Binder replacements and their predicted effects against Transgelin-3

The target was Transgelin-3 from Bos taurus.

Target sequence: MANRGPSYGLSREVQEKIEQKYDADLENKLVDWIILQCAEDIEHPPPGRAHFQKWLMDGTVLCKLINSLYPPGQEPIPKISESKMAFKQMEQISQFLKAAEIYGVRTTDIFQTVDLWEGKDMAAVQRTLMALGSVAVTKDDGCYRGEPSWFHRKAQQNRRGFSEEQLRQGQNVIGLQMGSNKGASQAGMTGYGMPRQIM

Starting binder sequence: HHHHRHHHHSSGGGNGTLTDDDIEELEEGPESTDREAKRVAEDAYDGKAYPGDINDLMFMQMKFAEMLMELKKKLQQ

The predicted pose of the binder on its target:
């Protein structure tokens, strides 16, 4: 039973900014959340990056997860198929990624299918799932299951150094949705002048 | 087994032949990729496509080409 508490590491946003490396404590939190959120008989994987990849790579758990964030009958992914065929797995991952983007995850936080299916960047997979949980908690629509403190509401998220001018619209609380999408269309590095690299 | 589909398996698959699984992937790859391309096209008509949609399609195309190279090697044995 791996019940990890909230992220410690004082409120520094260092982890988000400095490293995109795989995080084993985050893995435990994400697994616990996904199983609780889906409320289905999903087996708990053994710990470890390779096991986490294998647990997710056919796309079924991910599709169940995003569907669980919608009221019954409004699920974005109408059929979830258990398949060992590579291309069906890749297609299902892609369906999840698109549904996550529609749900509100910023495109800069969305992993690519290769990151999961070939295990090329499992930290990117963790980042997408963390962003998904944050959006879900922020929506406050009754579909989220789990401790509210497991994810950071976007309103308290770091501000990208662009700053306070994002606030000029008054939607700095949930600035990710409105302004950032628009600002990102310009090459994705809006900071007029100094593009931040970390992606 | 309760899925009497194409999945019946013959372990003899060897030199010069494709296995049942090889044949199924050869059929499924284009179908899955076509479905994804159609979804991306629909999204593009609605102004909803983004670069990740294309990256995922490119990955599927690359994997299909790699599979074809492996199948060619099997047929040459």
């Amino acid at each position: 039973m791996a019940n990890r508490g909230p992220s410690y590491g004082l409120s520094r946003e260092v982890q988000e900014k400095i490293e995109q490396k795989y995080d084993a404590d985050l893995e435990n939190k994400l697994v616990d959340w996904i199983i609780l959120q889906c409320a289905e008989d999903i087996e708990h994987p053994p710990p470890g990056r390779a096991h986490f990849q294998k647990w997710l790579m056919d796309g079924t758990v991910l599709c169940k997860l995003i569907n669980s964030l919608y009221p019954p009958g409004q699920e974005p992914i109408p059929k979830i198929s258990e398949s060992k065929m590579a291309f069906k797995q890749m297609e299902q991952i892609s369906q999840f990624l698109k549904a996550a983007e529609i749900y509100g995850v910023r495109t800069t936080d969305i992993f690519q299918t290769v990151d999961l299916w070939e295990g090329k960047d499992m930290a990117a997979v963790q980042r997408t799932l963390m962003a998904l949980g944050s959006v879900a908690v922020t929506k406050d629509d009754g579909c989220y299951r789990g401790e509210p403190s497991w994810f950071h509401r976007k309103a308290q998220q770091n501000r990208r150094g662009f700053s306070e001018e994002q606030l000029r619209q008054g939607q700095n609380v949930i600035g990710l949705q409105m302004g950032s999408n628009k600002g990102a269309s310009q090459a994705g590095m809006t900071g007029y002048g100094m593009p931040r690299q970390i992606m | 087994h309760h899925h009497h589909r194409h999945h019946h398996h013959s372990s003899g698959g060897g030199n010069g032949t494709l296995t049942d699984d090889d044949i199924e992937e050869l059929e499924e790859g284009p179908e899955s990729t076509d479905r994804e391309a159609k979804r991306v096209a629909e999204d593009a008509y609605d102004g909803k496509a983004y670069p990740g949609d294309i990256n995922d399609l490119m990955f599927m195309q690359m994997k299909f080409a790699e599979m074809l190279m492996e199948l060619k090697k099997k047929l040459q044995q």

All structures and changes in binding described here were predicted by computer, not measured at the bench.

The first design, R39M+G52K+D56N, underperformed the starting binder by a wide margin in silico. Originally, binder Arg39 formed a salt bridge with target Glu91, and binder Asp56 hydrogen-bonded to target Ser94 and Thr113. The variant could not be placed reliably, so its contacts offered no explanation.

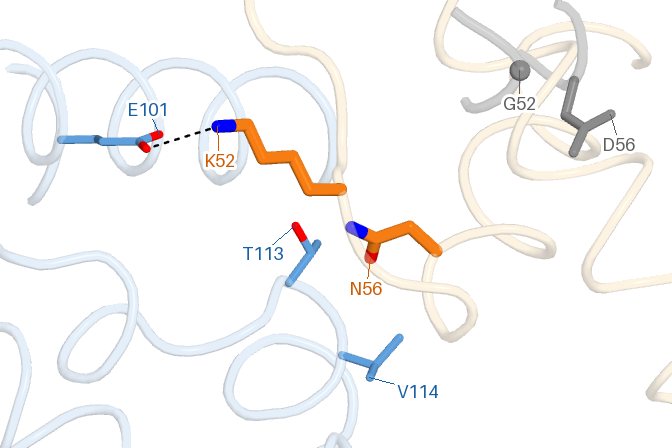
D56N and G52K near target Glu101, Thr113 and Val114, with old side chains gray, new ones orange and target residues blue. The close-ups each come from a single predicted structure, whose polar contacts are dashed; the text follows the consensus of the predictions, so the two can differ.

H7I+E25V+D53Q+F59S, also made on the starting binder, was predicted to diminish binding. Binder Phe59 had nestled against target Met90, Thr113, Val114, Trp117 and Glu118, a largely nonpolar patch that the small, polar serine only grazed. Binder Gln53 also lacked the aspartate's salt bridge to target Lys98. Either loss could have contributed.

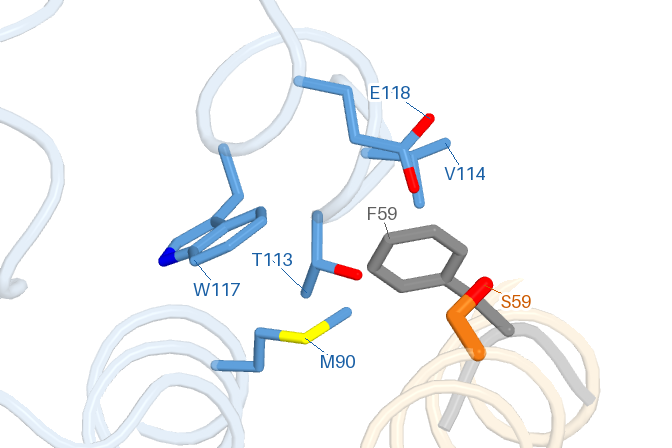
F59S beside target Met90, Val114 and Trp117.

E24D+G52K+M67L came out far behind the start in the prediction. Binder Glu24 had rested on target Met85, and binder Met67 on target Phe87. No dependable pose emerged to explain the drop, though this design shared Lys52 with the first.

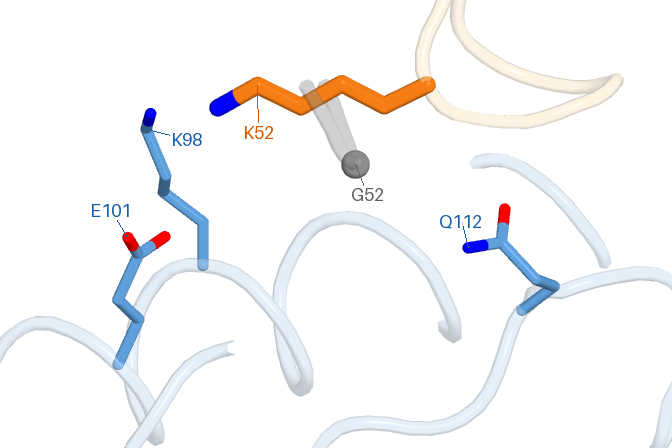
G52K near target Lys98, Glu101 and Gln112.

T33I+R39L+F59I was expected to hurt binding severely. Binder Ile33 gained contact with target Phe87, but binder Leu39 could not pair with target Glu91, and binder Ile59 reached only Val114 of the target patch. Isoleucine is hydrophobic, but it probably lacked the breadth of an aromatic ring.

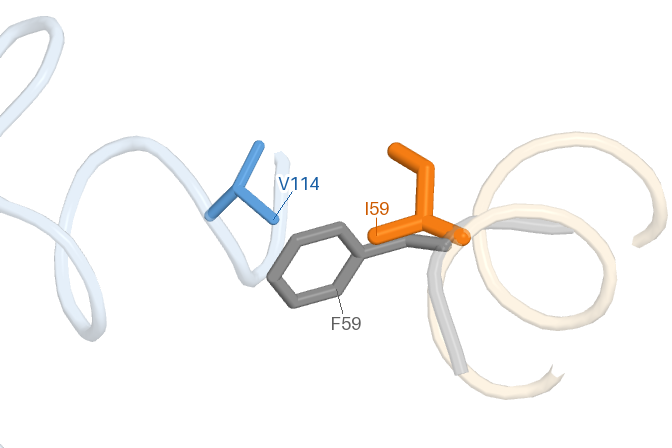
F59I beside target Val114.

With E25R+G29I+D56H+F59Y, the prediction was strongly deleterious. Binder Tyr59 kept the phenylalanine's partners and added a hydrogen bond to target Glu118, while binder His56 still bonded to target Ser94 and Thr113. However, the binder shifted, and its first helix lost hydrogen bonds to target Ala86 and Glu91. The larger side chains may have made their contacts at the expense of the overall fit.

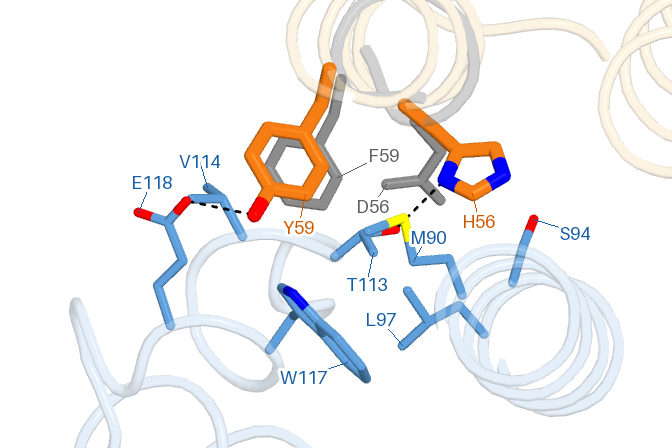
F59Y and D56H among target Met90, Ser94, Thr113 and Glu118.

R39M+Y50T+D56N outperformed the start in silico and became the best design so far, the base for the next replacements. Binder Asn56 kept hydrogen bonds to the side chain and backbone of target Thr113 but let go of Ser94. A neutral amide may be easier to bury there than a charged carboxylate. Binder Met39 and Thr50 gave up most of their predecessors' contacts, while a shift in pose paired binder Asp21 with target Lys84. No single replacement could be credited.

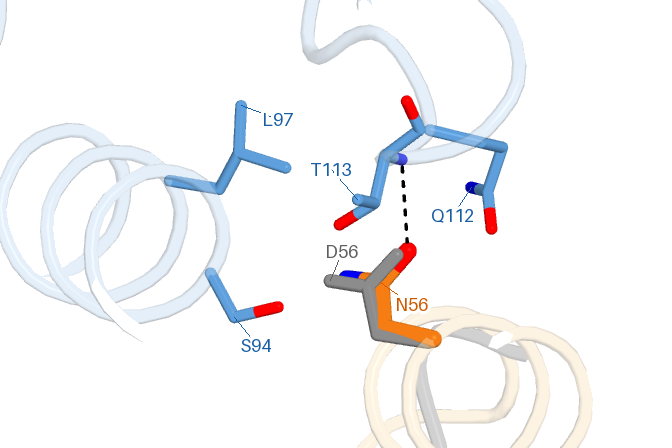
D56N near target Ser94, Gln112 and Thr113.

Adding E24D+G52K+D53M was predicted to be neutral. Unlike glycine, binder Lys52 could hydrogen-bond to the backbone of target Thr107 and Ile110, and it lay against Gln112. Binder Met53, meanwhile, gave up the salt bridge to target Lys98. Gain and loss may have cancelled, and the replacements were not kept.

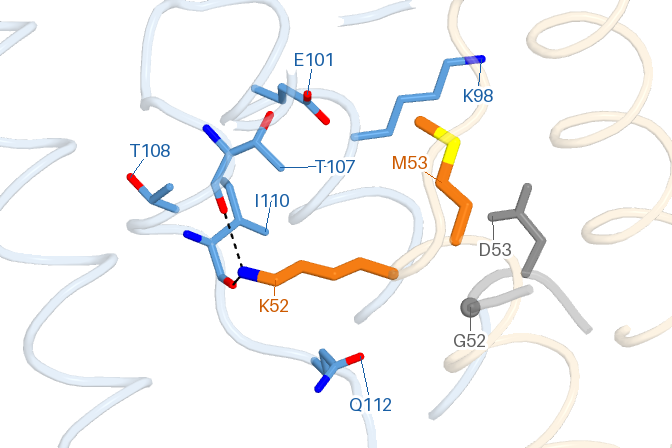
G52K and D53M near target Lys98, Thr107, Ile110 and Gln112.

R5H+G29A+E36V+Y45R came out level with the best design so far in the prediction and was set aside. Binder Ala29 met target Phe87, and binder Val36 lay against target Glu91 and Ser94. The binder's histidine-rich tail also reached target Lys54 and Met57, but contacts from binder Asp21 and Glu24 disappeared. New contacts did not guarantee a better result.

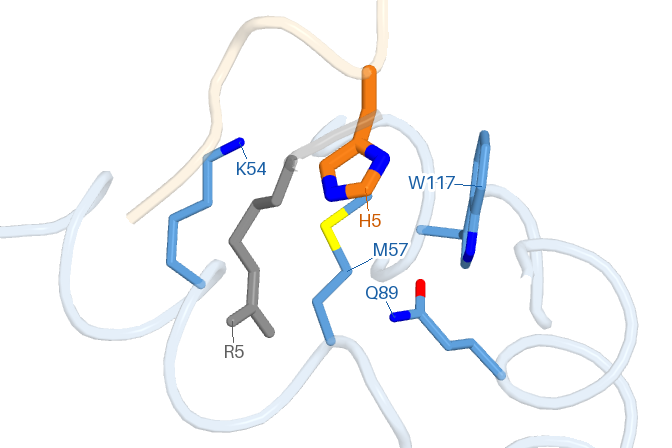
R5H with target Lys54, Met57, Gln89 and Trp117.

D21E+G29A+N56D slightly underperformed in silico. Binder Glu21 lost the aspartate's contacts with target Lys84 and Met85, while binder Ala29 again met target Phe87. Restoring binder Asp56 recovered the hydrogen bond to target Ser94. The result fitted a mild preference for asparagine, without isolating it.

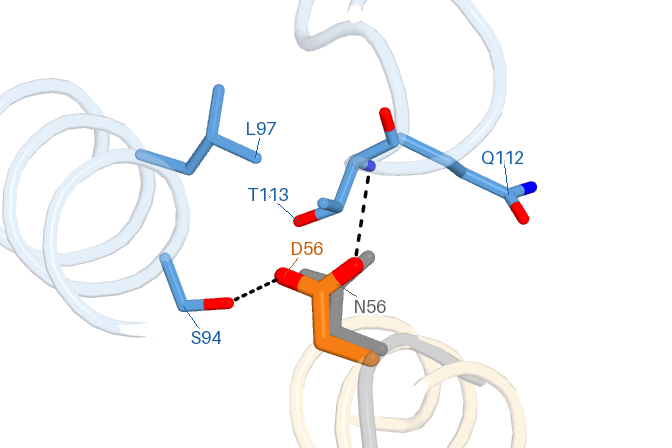
N56D near target Ser94, Gln112 and Thr113.

D21Q+G29L+F59Y was predicted to diminish binding sharply, and gave no trustworthy pose. Binder Gly29 had sat at the edge of target Phe87, and binder Phe59 had covered the nonpolar patch. As in an earlier design, a bulky residue at 29 arrived together with tyrosine at 59, so their effects could not be separated.

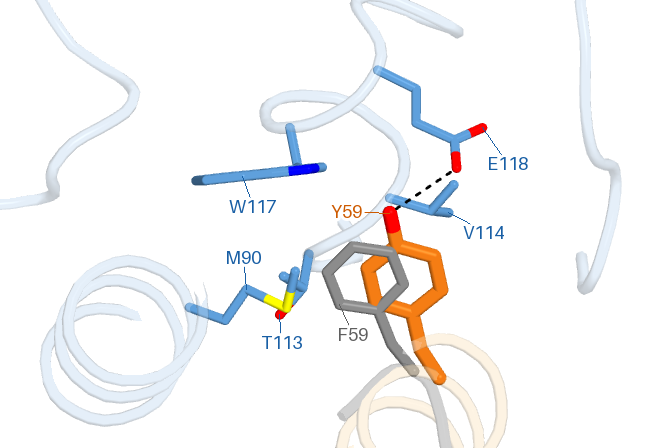
F59Y beside target Met90, Trp117 and Glu118.

E24D+G29A+E36V+Q61I was predicted to boost binding and was carried forward as the best design so far. Binder Glu36 had sat close to the equally negative target Glu91. Valine removed that likely repulsion and fitted against target Glu91 and Ser94. Binder Ala29, a better helix former than glycine, set its methyl group against target Phe87. Yet both replacements had appeared in a neutral design, so their company seemed to matter. The contacts did not show how, since binder Asp24 only brushed target Met85 and binder Ile61 had no lasting partner.

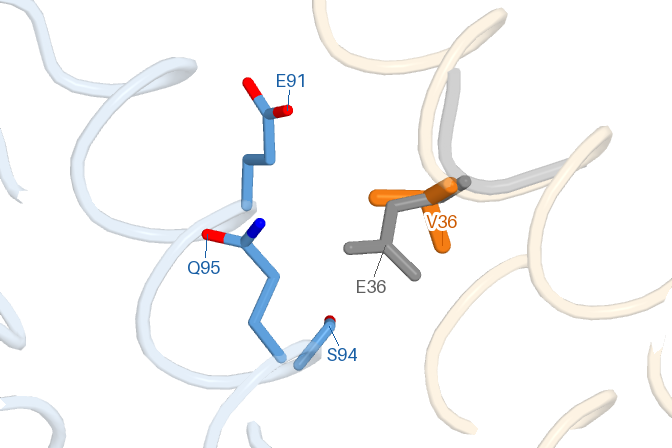
E36V beside target Glu91, Ser94 and Gln95.

On this new base, P51V+G52K+E70R made no appreciable difference in silico and was not retained. Binder Lys52 again reached the backbone of target Thr107 and Ile110, while binder Val51 and Arg70 stayed out of the interface. The pose moved and binder Glu25 lost hold of target Met85 and Ala86, possibly offsetting the gain.

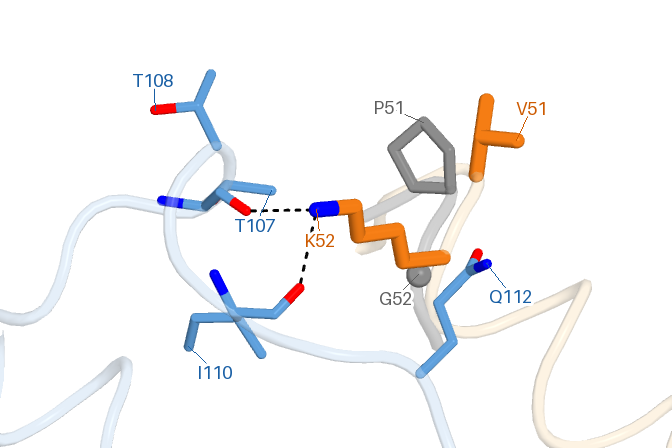
G52K and P51V near target Thr107, Ile110 and Gln112.

For D43A+G52K+E70R+K73R, the prediction was likewise neutral, leaving the base unchanged. Binder Lys52 made the same backbone hydrogen bonds, but binder Ala43 lacked the aspartate's salt bridge to target Lys98, and binder Glu25 lost its bonds to the target backbone. Neither new arginine engaged the target steadily.

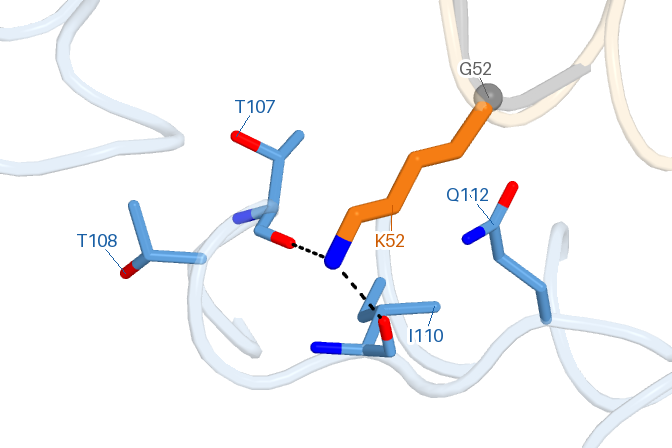
G52K beside target Thr107, Thr108, Ile110 and Gln112.

Y45R+T50Y+D53M was expected neither to help nor to hurt, and was dropped. Binder Tyr50 regained its contacts with target Glu101 and Thr107. Binder Met53 lost the salt bridge to target Lys98, but binder Glu42 formed one, suggesting that nearby acidic residues could stand in for one another.

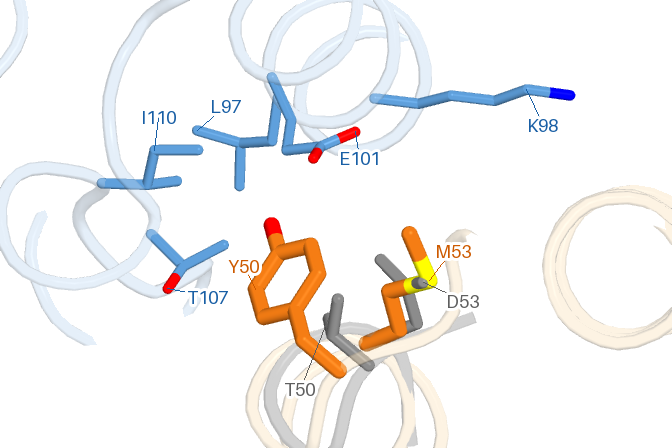
T50Y and D53M near target Lys98, Glu101 and Thr107.

A29I+D53E+N56Y fell far behind the best design so far in the prediction. Binder Ala29 had fitted against target Phe87, binder Asp53 had paired with target Lys98, and binder Asn56 had bonded to target Thr113. All three side chains grew, making crowding plausible, but there was no reliable pose to confirm it.

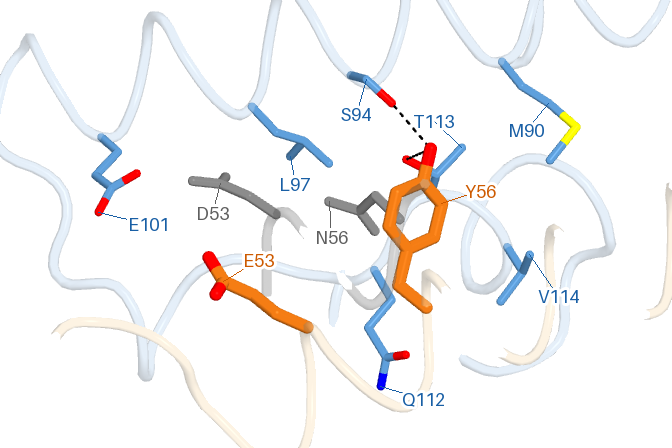
N56Y and D53E among target Ser94, Leu97, Glu101 and Thr113.

D43E+N56S+F64L was predicted to be deleterious. Binder Glu43 preserved the salt bridge to target Lys98, and binder Leu64 still touched target Phe87. Binder Ser56 bonded to the side chain of target Thr113 but no longer to its backbone. Serine may have been too short to do both, although losing the aromatic ring at binder position 64 could also have mattered.

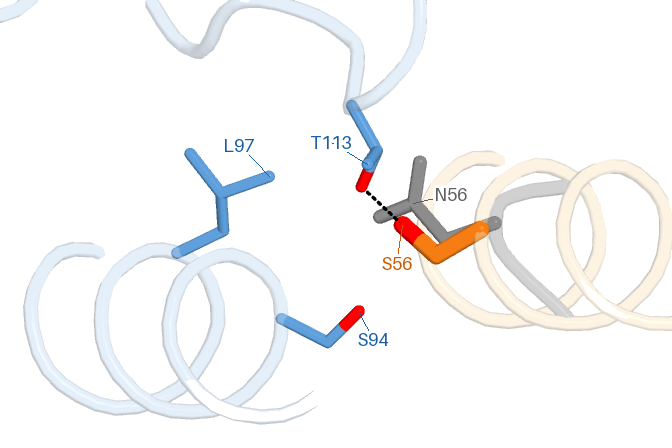
N56S near target Ser94, Leu97 and Thr113.

D43A+I54V+K73R roughly matched the best design so far in silico and was not adopted. Binder Ala43 again forfeited the salt bridge to target Lys98, while binder Val54 and Arg73 made no persistent contact. That bridge appeared dispensable, though new contacts with target Arg196 and Ile198 may have compensated.

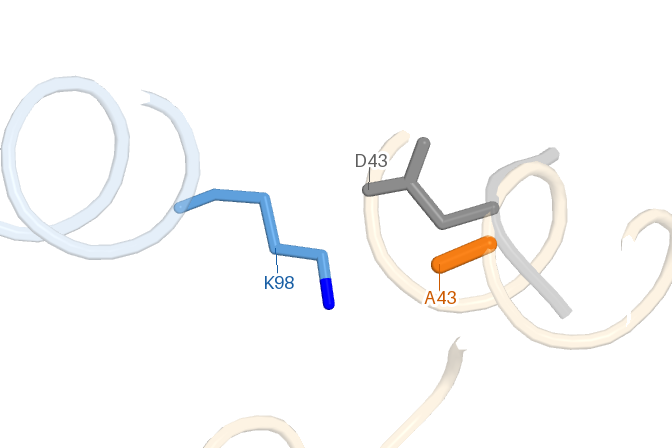
D43A beside target Lys98.

D43A+G52K+M67L came out slightly ahead in the prediction and became the best design so far. Binder Lys52 bonded to the backbone of target Thr107 and Ile110, and binder Asn55 gained a hydrogen bond to target Gln112. Binder Ala43 stayed against target Lys98, while binder Leu67, like the methionine before it, only skimmed target Phe87. Since D43A and G52K had also appeared together in a neutral design, the small gain had no clear source.

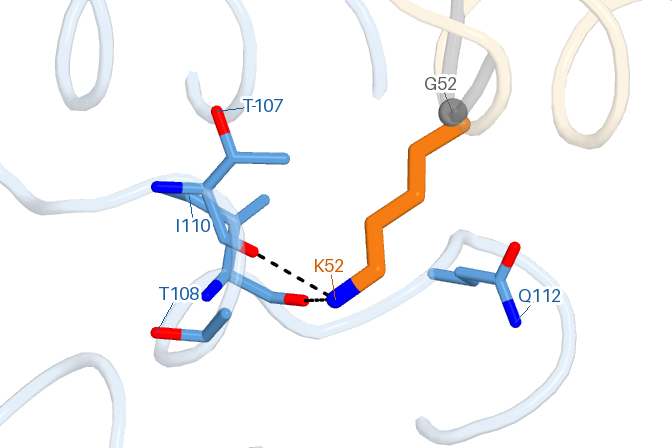
G52K near target Thr107, Ile110 and Gln112.

T33I+E42D+D46E+I54V was predicted to be neutral and was not kept. Binder Ile33 touched target Phe87 more fully than threonine had, but binder Glu25 and Ser32 lost hydrogen bonds to the neighboring target backbone. The other three replacements lay outside the interface.

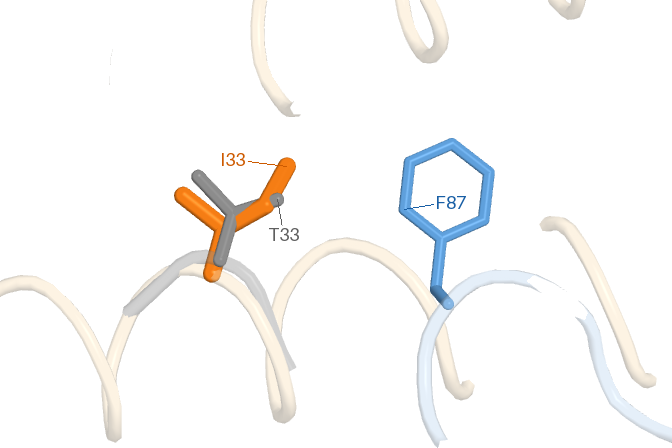
T33I beside target Phe87.

The best design overall carried E24D+G29A+E36V+R39M+D43A+Y50T+G52K+D56N+Q61I+M67L. It far outperformed the starting binder in silico, and its interface was modelled with confidence. It included all three replacements of the poorly ranked first design, a reminder that the effect of a replacement depended on the surrounding sequence.

Final binder sequence: HHHHRHHHHSSGGGNGTLTDDDIDELEEAPESTDRVAKMVAEAAYDGKATPKDINNLMFMIMKFAELLMELKKKLQQ

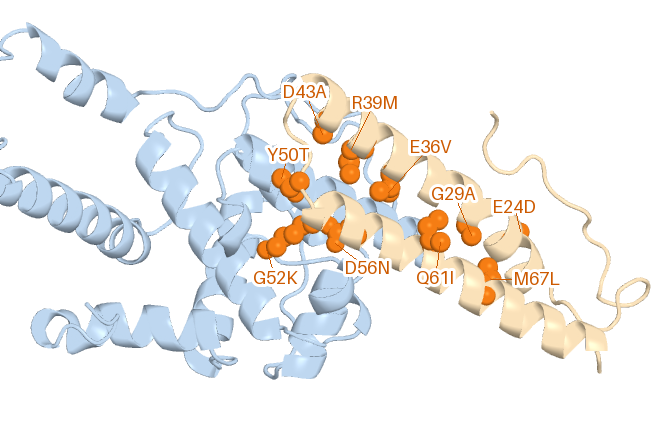
The final complex, with the target pale blue, the binder pale orange and side chains that differ from the start as orange spheres.

Against this target, the predictions favored a hydrophobic center on the binder's second helix. Binder Phe59 covered the patch around target Met90, Val114 and Trp117, supported by binder Met60 on target Met90 and binder Phe64 on target Phe87. Every design with serine, isoleucine or tyrosine at 59 came out behind, though always alongside other replacements. At binder position 56, the predictions favored a compact side chain that bonded to both the backbone and side chain of target Thr113. Asparagine suited this role and aspartate seemed close, whereas designs with serine, histidine or tyrosine fared poorly.

On the binder's first helix, the favored combination had a small Ala29 against target Phe87 and uncharged Val36 and Met39 near target Ser94. Leucine and isoleucine at 29 appeared only in designs that fell far behind. Polar contacts framed this center, with binder Glu25 bonded to the backbone of target Ala86, binder Ser32 and Arg35 engaging target Glu91, and binder Asp53 and Lys63 paired with target Lys98 and Glu118, respectively. Binder Lys52 could reach the backbone of target Thr107 and Ile110, but was tolerated only in designs that also had Thr50, and accompanied a slight gain at most. Overall, the predictions favored keeping the phenylalanine anchor and its polar surroundings while avoiding bulk at binder positions 29 and 56.